A glutamate in a short, strongly acidic loop is the landmark of this site on a bacterial virulence factor domain-containing protein. The binder is an antibody Fv with a heavy chain (HC) and a light chain (LC), each numbered sequentially. The target–binder complexes are all modeled, and every binding outcome is a prediction drawn from them, not a measurement.

Target: MATYKILYWQEVPSQIRAEDGEDEITLPMPPKFMERIDQLATQRGLHGSDDYLAQWRWSDEEEREGSAQEVAEAVKAELESNCP

Starting design: VH: DVQLQESGPSLVKPSQTLSLTCSVTGDSITKRKWSWIRKFPGNRLEYMGYVSKDGDTDYNPSLKSRISITRDTSKNQYYLDLNSVTTEDTATYYCANRKLRYWGQGTLVTVSA VL: DIVLTQSPATLSVTPGNSVSLSCRASQSVYMNLHWYQQKSHESPRLLIKFANELASGIPSRFSGSGSGTDFTLSINSVETEDFGMYFCQQSYDTPFTFGGGTKLEIK

A model of the two together, with the target as the first chain:
Amino acid sequence: MATYKILYWQEVPSQIRAEDGEDEITLPMPPKFMERIDQLATQRGLHGSDDYLAQWRWSDEEEREGSAQEVAEAVKAELESNCP
Amino acid sequence: DVQLQESGPSLVKPSQTLSLTCSVTGDSITKRKWSWIRKFPGNRLEYMGYVSKDGDTDYNPSLKSRISITRDTSKNQYYLDLNSVTTEDTATYYCANRKLRYWGQGTLVTVSA
Amino acid sequence: DIVLTQSPATLSVTPGNSVSLSCRASQSVYMNLHWYQQKSHESPRLLIKFANELASGIPSRFSGSGSGTDFTLSINSVETEDFGMYFCQQSYDTPFTFGGGTKLEIK
């Protein structure tokens, strides 16, 4: 069993962190996700440093069967498939 | 507070087995993965391996024919055995948790005739 | 094994100045790169985890940046207690590996 959480900027995922006890791993989303964050920050008038930084949040932790590596990669793939 | 302390001999002869003990206080060894790390002369650090909460082990492939990491949950201790040592095994040996957040103070082991 | 190459090997600095230390990985470790400080006769101390997260109790003059293969530890306005060895460590693949270290010394 591993637990994982996702770092969001508003609704856009940027990275996944998973652990299965003492092992932890972080995977970033592909670069297009940061490009999307940059686009949304501009569109939504959040380009000031404090307002932009305030939008980062971790999701709640969830559990999934597998190693930290396996879970992080599976969650990343699912998040990729949900983004056109 | 979690504390770790290494103990064992400071001098070992070539071809013998290097044996060290890590005593853990402030937490049960059954709750974490526990590691051994060594630092060679010249500041090179090597991750040797760990024992998991269930007693399973994972060793650095460079050492796997010579290394054994075991534990005694009743004493809250875990151990390093390194077989067939040479002078190249001279190093400061550290115990630590898997995440490398809690470290022992280190013990220098010299391998010399 | 993933090789971590640190540069420079030694860095001399006058207290109050800022420095940057480099760590390069032989293959991507994504964000799974951590920085440690080790002073003489002490065990290693975690400074930065996951490339850019400041560890608990570490002064804010320390910061980390980078991802993939290129990483930087920055110390803004070096203090006398900062002198010692600095190591990077990757946790992406087994076995965990360390860089060769950078010695930070007084100029």

Residues labeled HC or LC are the binder's, and the rest are the target's. The glutamate is E22, in the loop from D20 to D23 that joins two strands. At the start, HC R32, K33, N97, R98 and K99 all touch it, and the basic ones form salt bridges with it or nearby carboxylates. LC Y30, M31, N32, F50 and Y92 lie along the strand from E24 to P28, while LC E53 pairs with R17. Each mutant is compared with the incumbent, the best design so far.

The first mutant, LC Y92R, comes out behind in the prediction. This CDR-L3 tyrosine packs against I25, and with arginine the complex has no reliable pose. A flexible, charged side chain may be a poor partner for that hydrophobic surface.

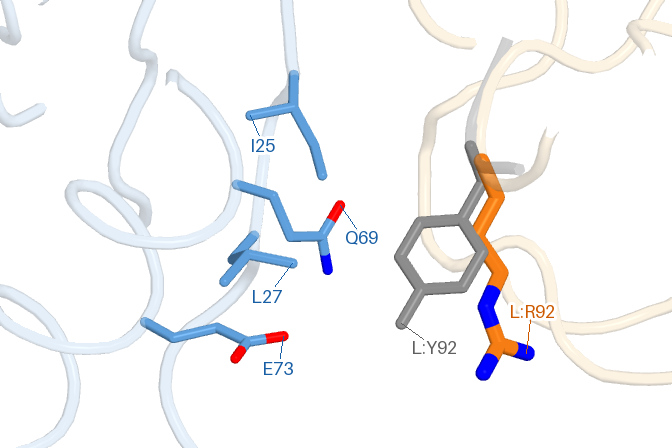
LC Y92R overlaid on the earlier pose near I25 and L27, with the old side chain gray, the new one orange and target residues blue. Each close-up shows one of several predicted models, with close polar atoms joined by dashes; the text goes by what most predictions agree on, which may be fewer bonds.

LC F50W also scores below the incumbent. The CDR-L2 phenylalanine spans both strands, touching R17, E24, I25 and T26. With the larger ring, the model cannot place the antibody with confidence, so no particular contact can be blamed.

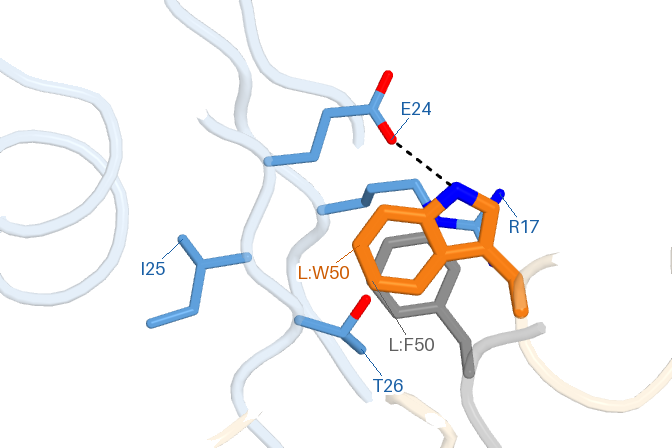
LC F50W with R17, E24, I25 and T26.

HC R32Y together with HC Y50I is expected to hurt. HC R32, in CDR-H1, has a salt bridge to E22 that tyrosine cannot make, while HC Y50, in CDR-H2, has no stable contact. The lost charge is a plausible cause, but the pose is uncertain and the two mutations cannot be separated.

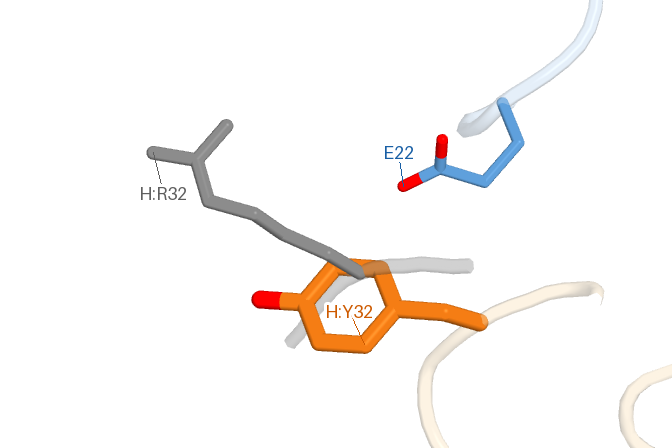
HC R32Y beside E22.

Pairing HC N97H with LC S91G is predicted to be deleterious. The CDR-H3 asparagine hydrogen-bonds to E22, and the CDR-L3 serine only grazes E24. A bulkier histidine or a more flexible glycine could unsettle either loop, but no dependable pose emerges to say which.

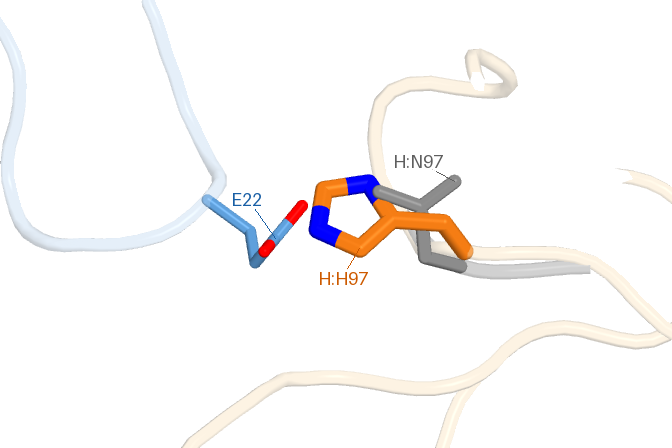
HC N97H laid onto the earlier pose at E22.

LC Y92D is predicted to be harmful, again without a trustworthy pose. Aspartate removes the ring that rests on I25. With arginine also behind, this position seems to dislike charge of either sign.

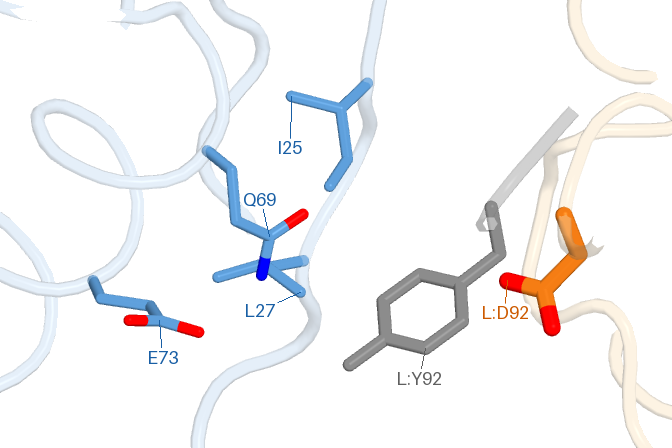
LC Y92D with I25, L27, Q69 and E73.

The combination of LC M31V and LC Y92W comes out ahead in the prediction and becomes the incumbent. Valine keeps the CDR-L1 contact with T26, and tryptophan packs on L27 where tyrosine lay on I25. Meanwhile HC K33 loses its salt bridge to D20, and HC K99 lets go of E24. Better nonpolar packing may outweigh those losses, though neither mutation can take the credit alone.

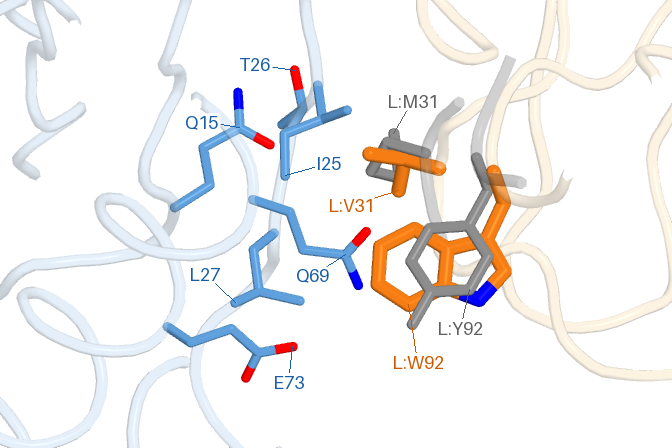
LC Y92W and LC M31V near I25, T26 and L27.

HC R98N scores below this new incumbent. The CDR-H3 arginine packs against E22 and forms a salt bridge with D23, whereas asparagine merely brushes D23. HC K99 also stops packing on E22, so the hold on the acidic loop appears to loosen.

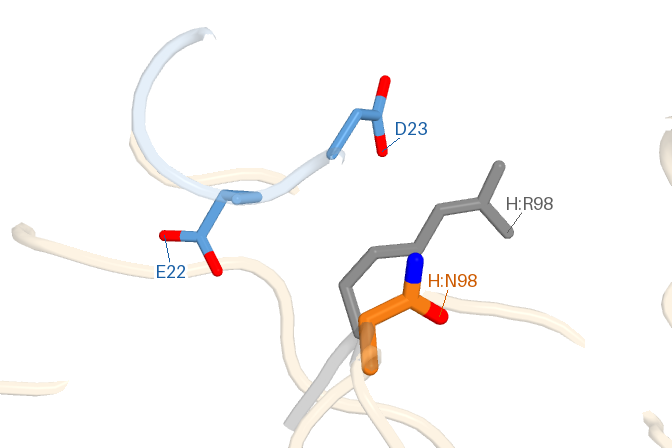
HC R98N next to E22 and D23.

HC R98N combined with LC W92M is expected to help, and both are carried forward. Here the asparagine replaces the D23 salt bridge with a hydrogen bond, while methionine gives up L27 and just reaches I25. HC K53 in CDR-H2 gains packing and a backbone hydrogen bond with E22, and HC K99 bonds to the D20 backbone, although HC R32 stops packing on E22. Only LC W92M distinguishes this mutant from the previous one, so the slimmer side chain may let the HC settle differently on the loop.

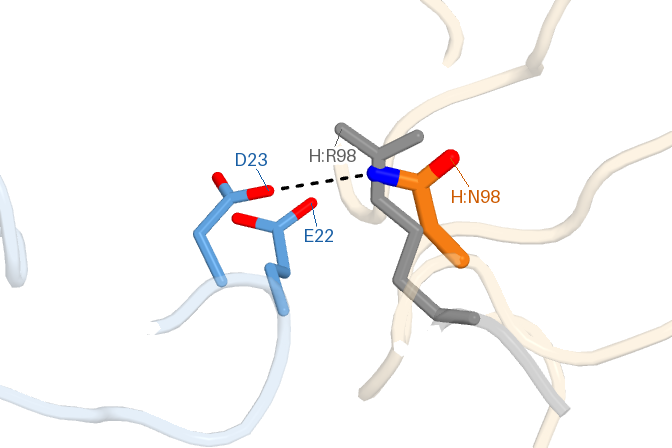
HC R98N with the loop residues E22 and D23.

LC Y30E with LC F50Y falls far behind in the prediction, and the pose becomes unreliable. In the incumbent, LC Y30 of CDR-L1 hydrogen-bonds to Q15 and packs against Q15, T26, L27 and P28, while LC F50 covers R17, E24 and T26. Glutamate replaces a broad ring with a negative charge near an acidic target, and tyrosine adds a hydroxyl to a packed surface. Either could be costly.

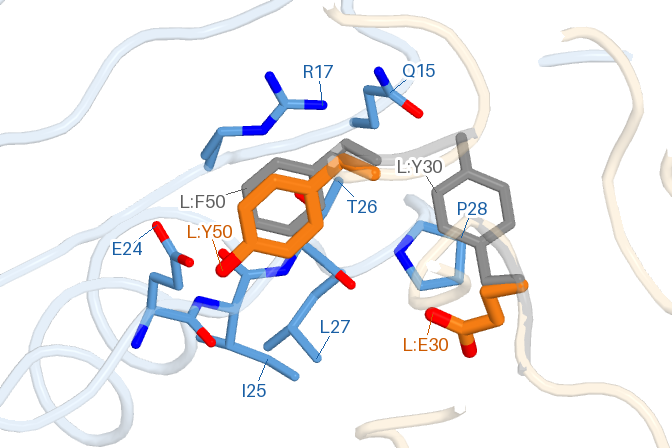
LC Y30E and LC F50Y overlaid on the earlier pose, with Q15, R17 and E24 through P28.

LC F50W, tried on the current incumbent, is predicted to be beneficial and is kept. Tryptophan retains R17, E24 and T26 and also reaches I25, perhaps covering the strands more fully. The same mutation scored below the starting design, so its value evidently depends on the surrounding residues.

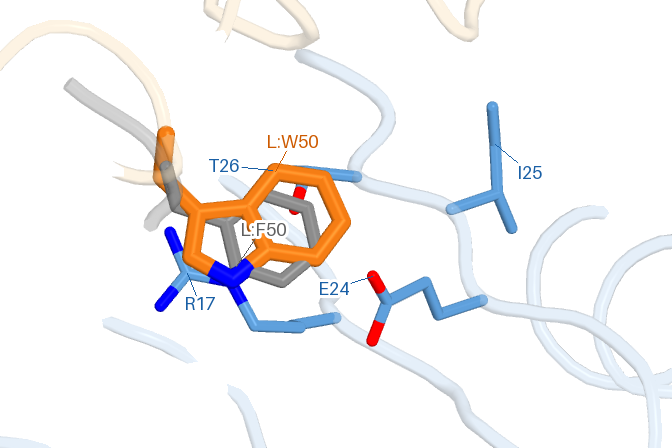
LC F50W against R17, E24, I25 and T26.

LC Y30F scores above the incumbent and takes its place. Removing the hydroxyl sacrifices the hydrogen bond to Q15, but the ring still packs on Q15, T26, L27 and P28. The ring is probably what matters, and the bond may not repay the cost of stripping water from the hydroxyl.

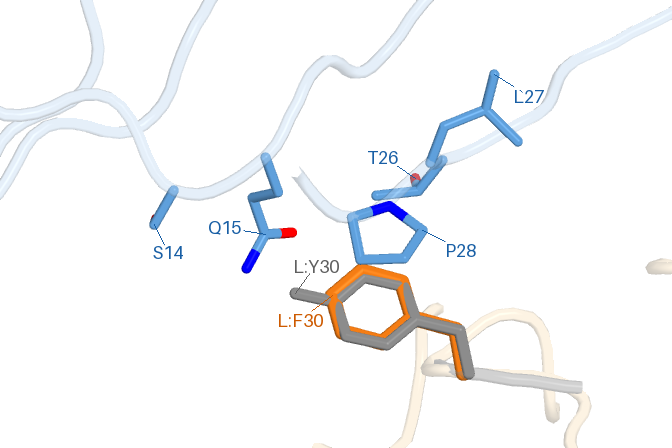
LC Y30F near Q15, T26, L27 and P28.

HC K33S is expected to hurt badly. The CDR-H1 lysine packs on E22 and D23 and forms a salt bridge with D23, while serine keeps only the E22 packing. The HC K53 backbone bond to E22 disappears too, suggesting that the long, positive side chain helps seat the whole loop.

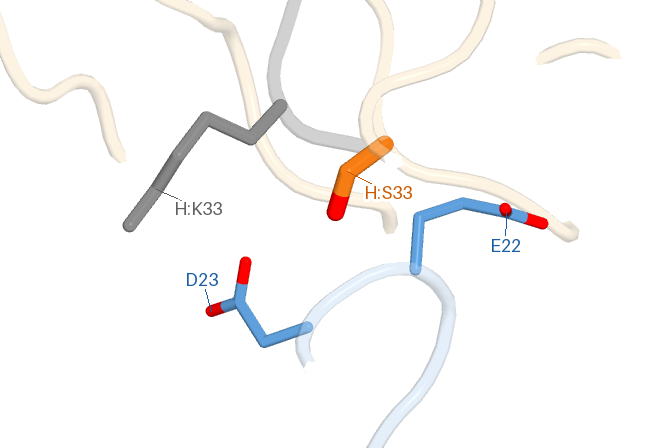
HC K33S beside E22 and D23.

Together, HC R32N and LC W50F are predicted to be neutral, and the incumbent stays. Asparagine loses the arginine's hydrogen bond to the G21 backbone and only skims G21 and E22. Phenylalanine touches the same residues as tryptophan, including I25. Both positions may have some latitude here, although opposing effects could be canceling.

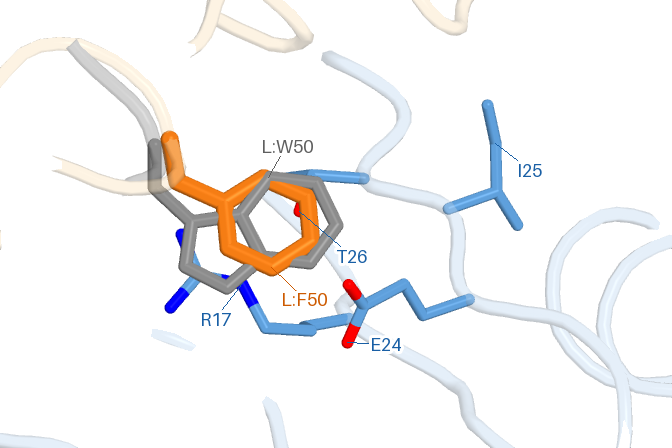
LC W50F with R17, E24, I25 and T26.

HC K99N is predicted to be strongly deleterious. This CDR-H3 lysine forms a salt bridge with E19, hydrogen-bonds to the D20 backbone and packs along E22, D23 and E24. The mutant has no credible pose, probably because asparagine lacks both the reach and the charge.

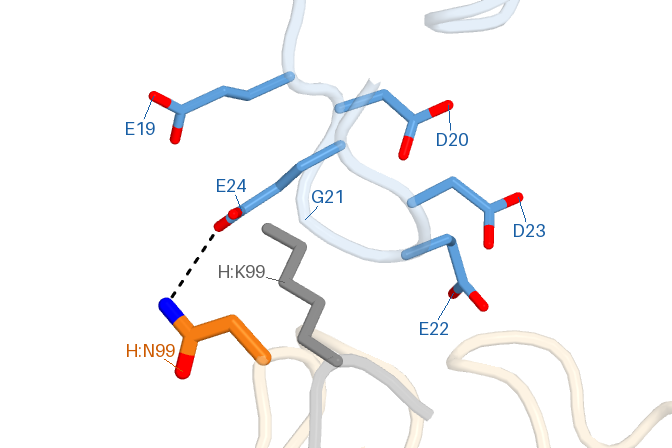
HC K99N with E19 through E24.

LC E53N scores far below the incumbent. The CDR-L2 glutamate forms a salt bridge with R17, whereas asparagine makes no lasting contact, and new packing of HC R32 on G21 does not compensate. Even on this acidic site, a negative charge seems valuable where it faces arginine.

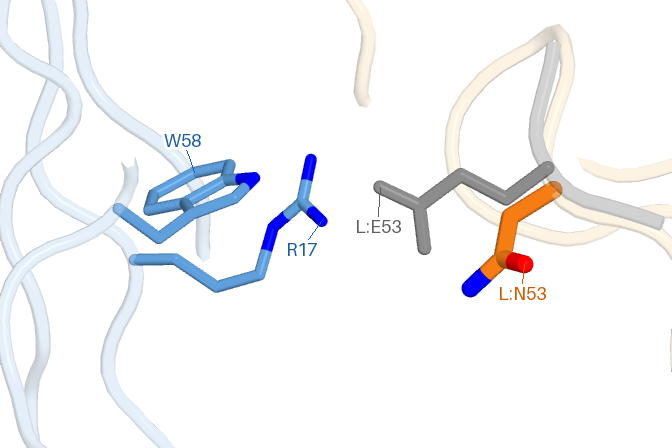
LC E53N with R17 and W58.

The best design overall carries HC R98N and LC Y30F, M31V, F50W and Y92M. It comes out far ahead of the start in the prediction, with a confidently modeled interface.

Final design: VH: DVQLQESGPSLVKPSQTLSLTCSVTGDSITKRKWSWIRKFPGNRLEYMGYVSKDGDTDYNPSLKSRISITRDTSKNQYYLDLNSVTTEDTATYYCANNKLRYWGQGTLVTVSA VL: DIVLTQSPATLSVTPGNSVSLSCRASQSVFVNLHWYQQKSHESPRLLIKWANELASGIPSRFSGSGSGTDFTLSINSVETEDFGMYFCQQSMDTPFTFGGGTKLEIK

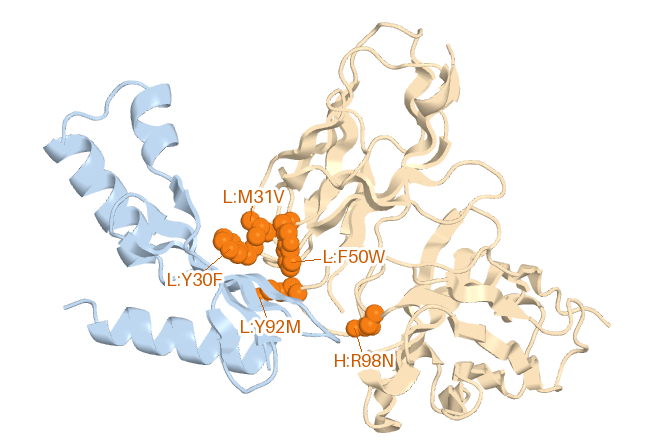
The final complex, with the target pale blue, the binder pale orange and side chains that differ from the start as orange spheres.

The predictions favor a binder that meets the acidic stretch from E19 to E24 with long, positive side chains, above all lysines at HC 33 and HC 99. In the final model, HC R32, K53 and N98 add hydrogen bonds to the loop, and HC R101 pairs with E24. On the strands, the predictions favor glutamate at LC 53 facing R17, phenylalanine at LC 30 beside P28, and tryptophan or perhaps phenylalanine at LC 50, with LC V31 and N32 against T26.

They disfavor short, neutral replacements at HC 33, HC 99 and LC 53, and a charged residue at LC 92. Asparagine at HC 98 and tryptophan at LC 50 are favored only in some backgrounds, so each needs judging alongside the rest of the design.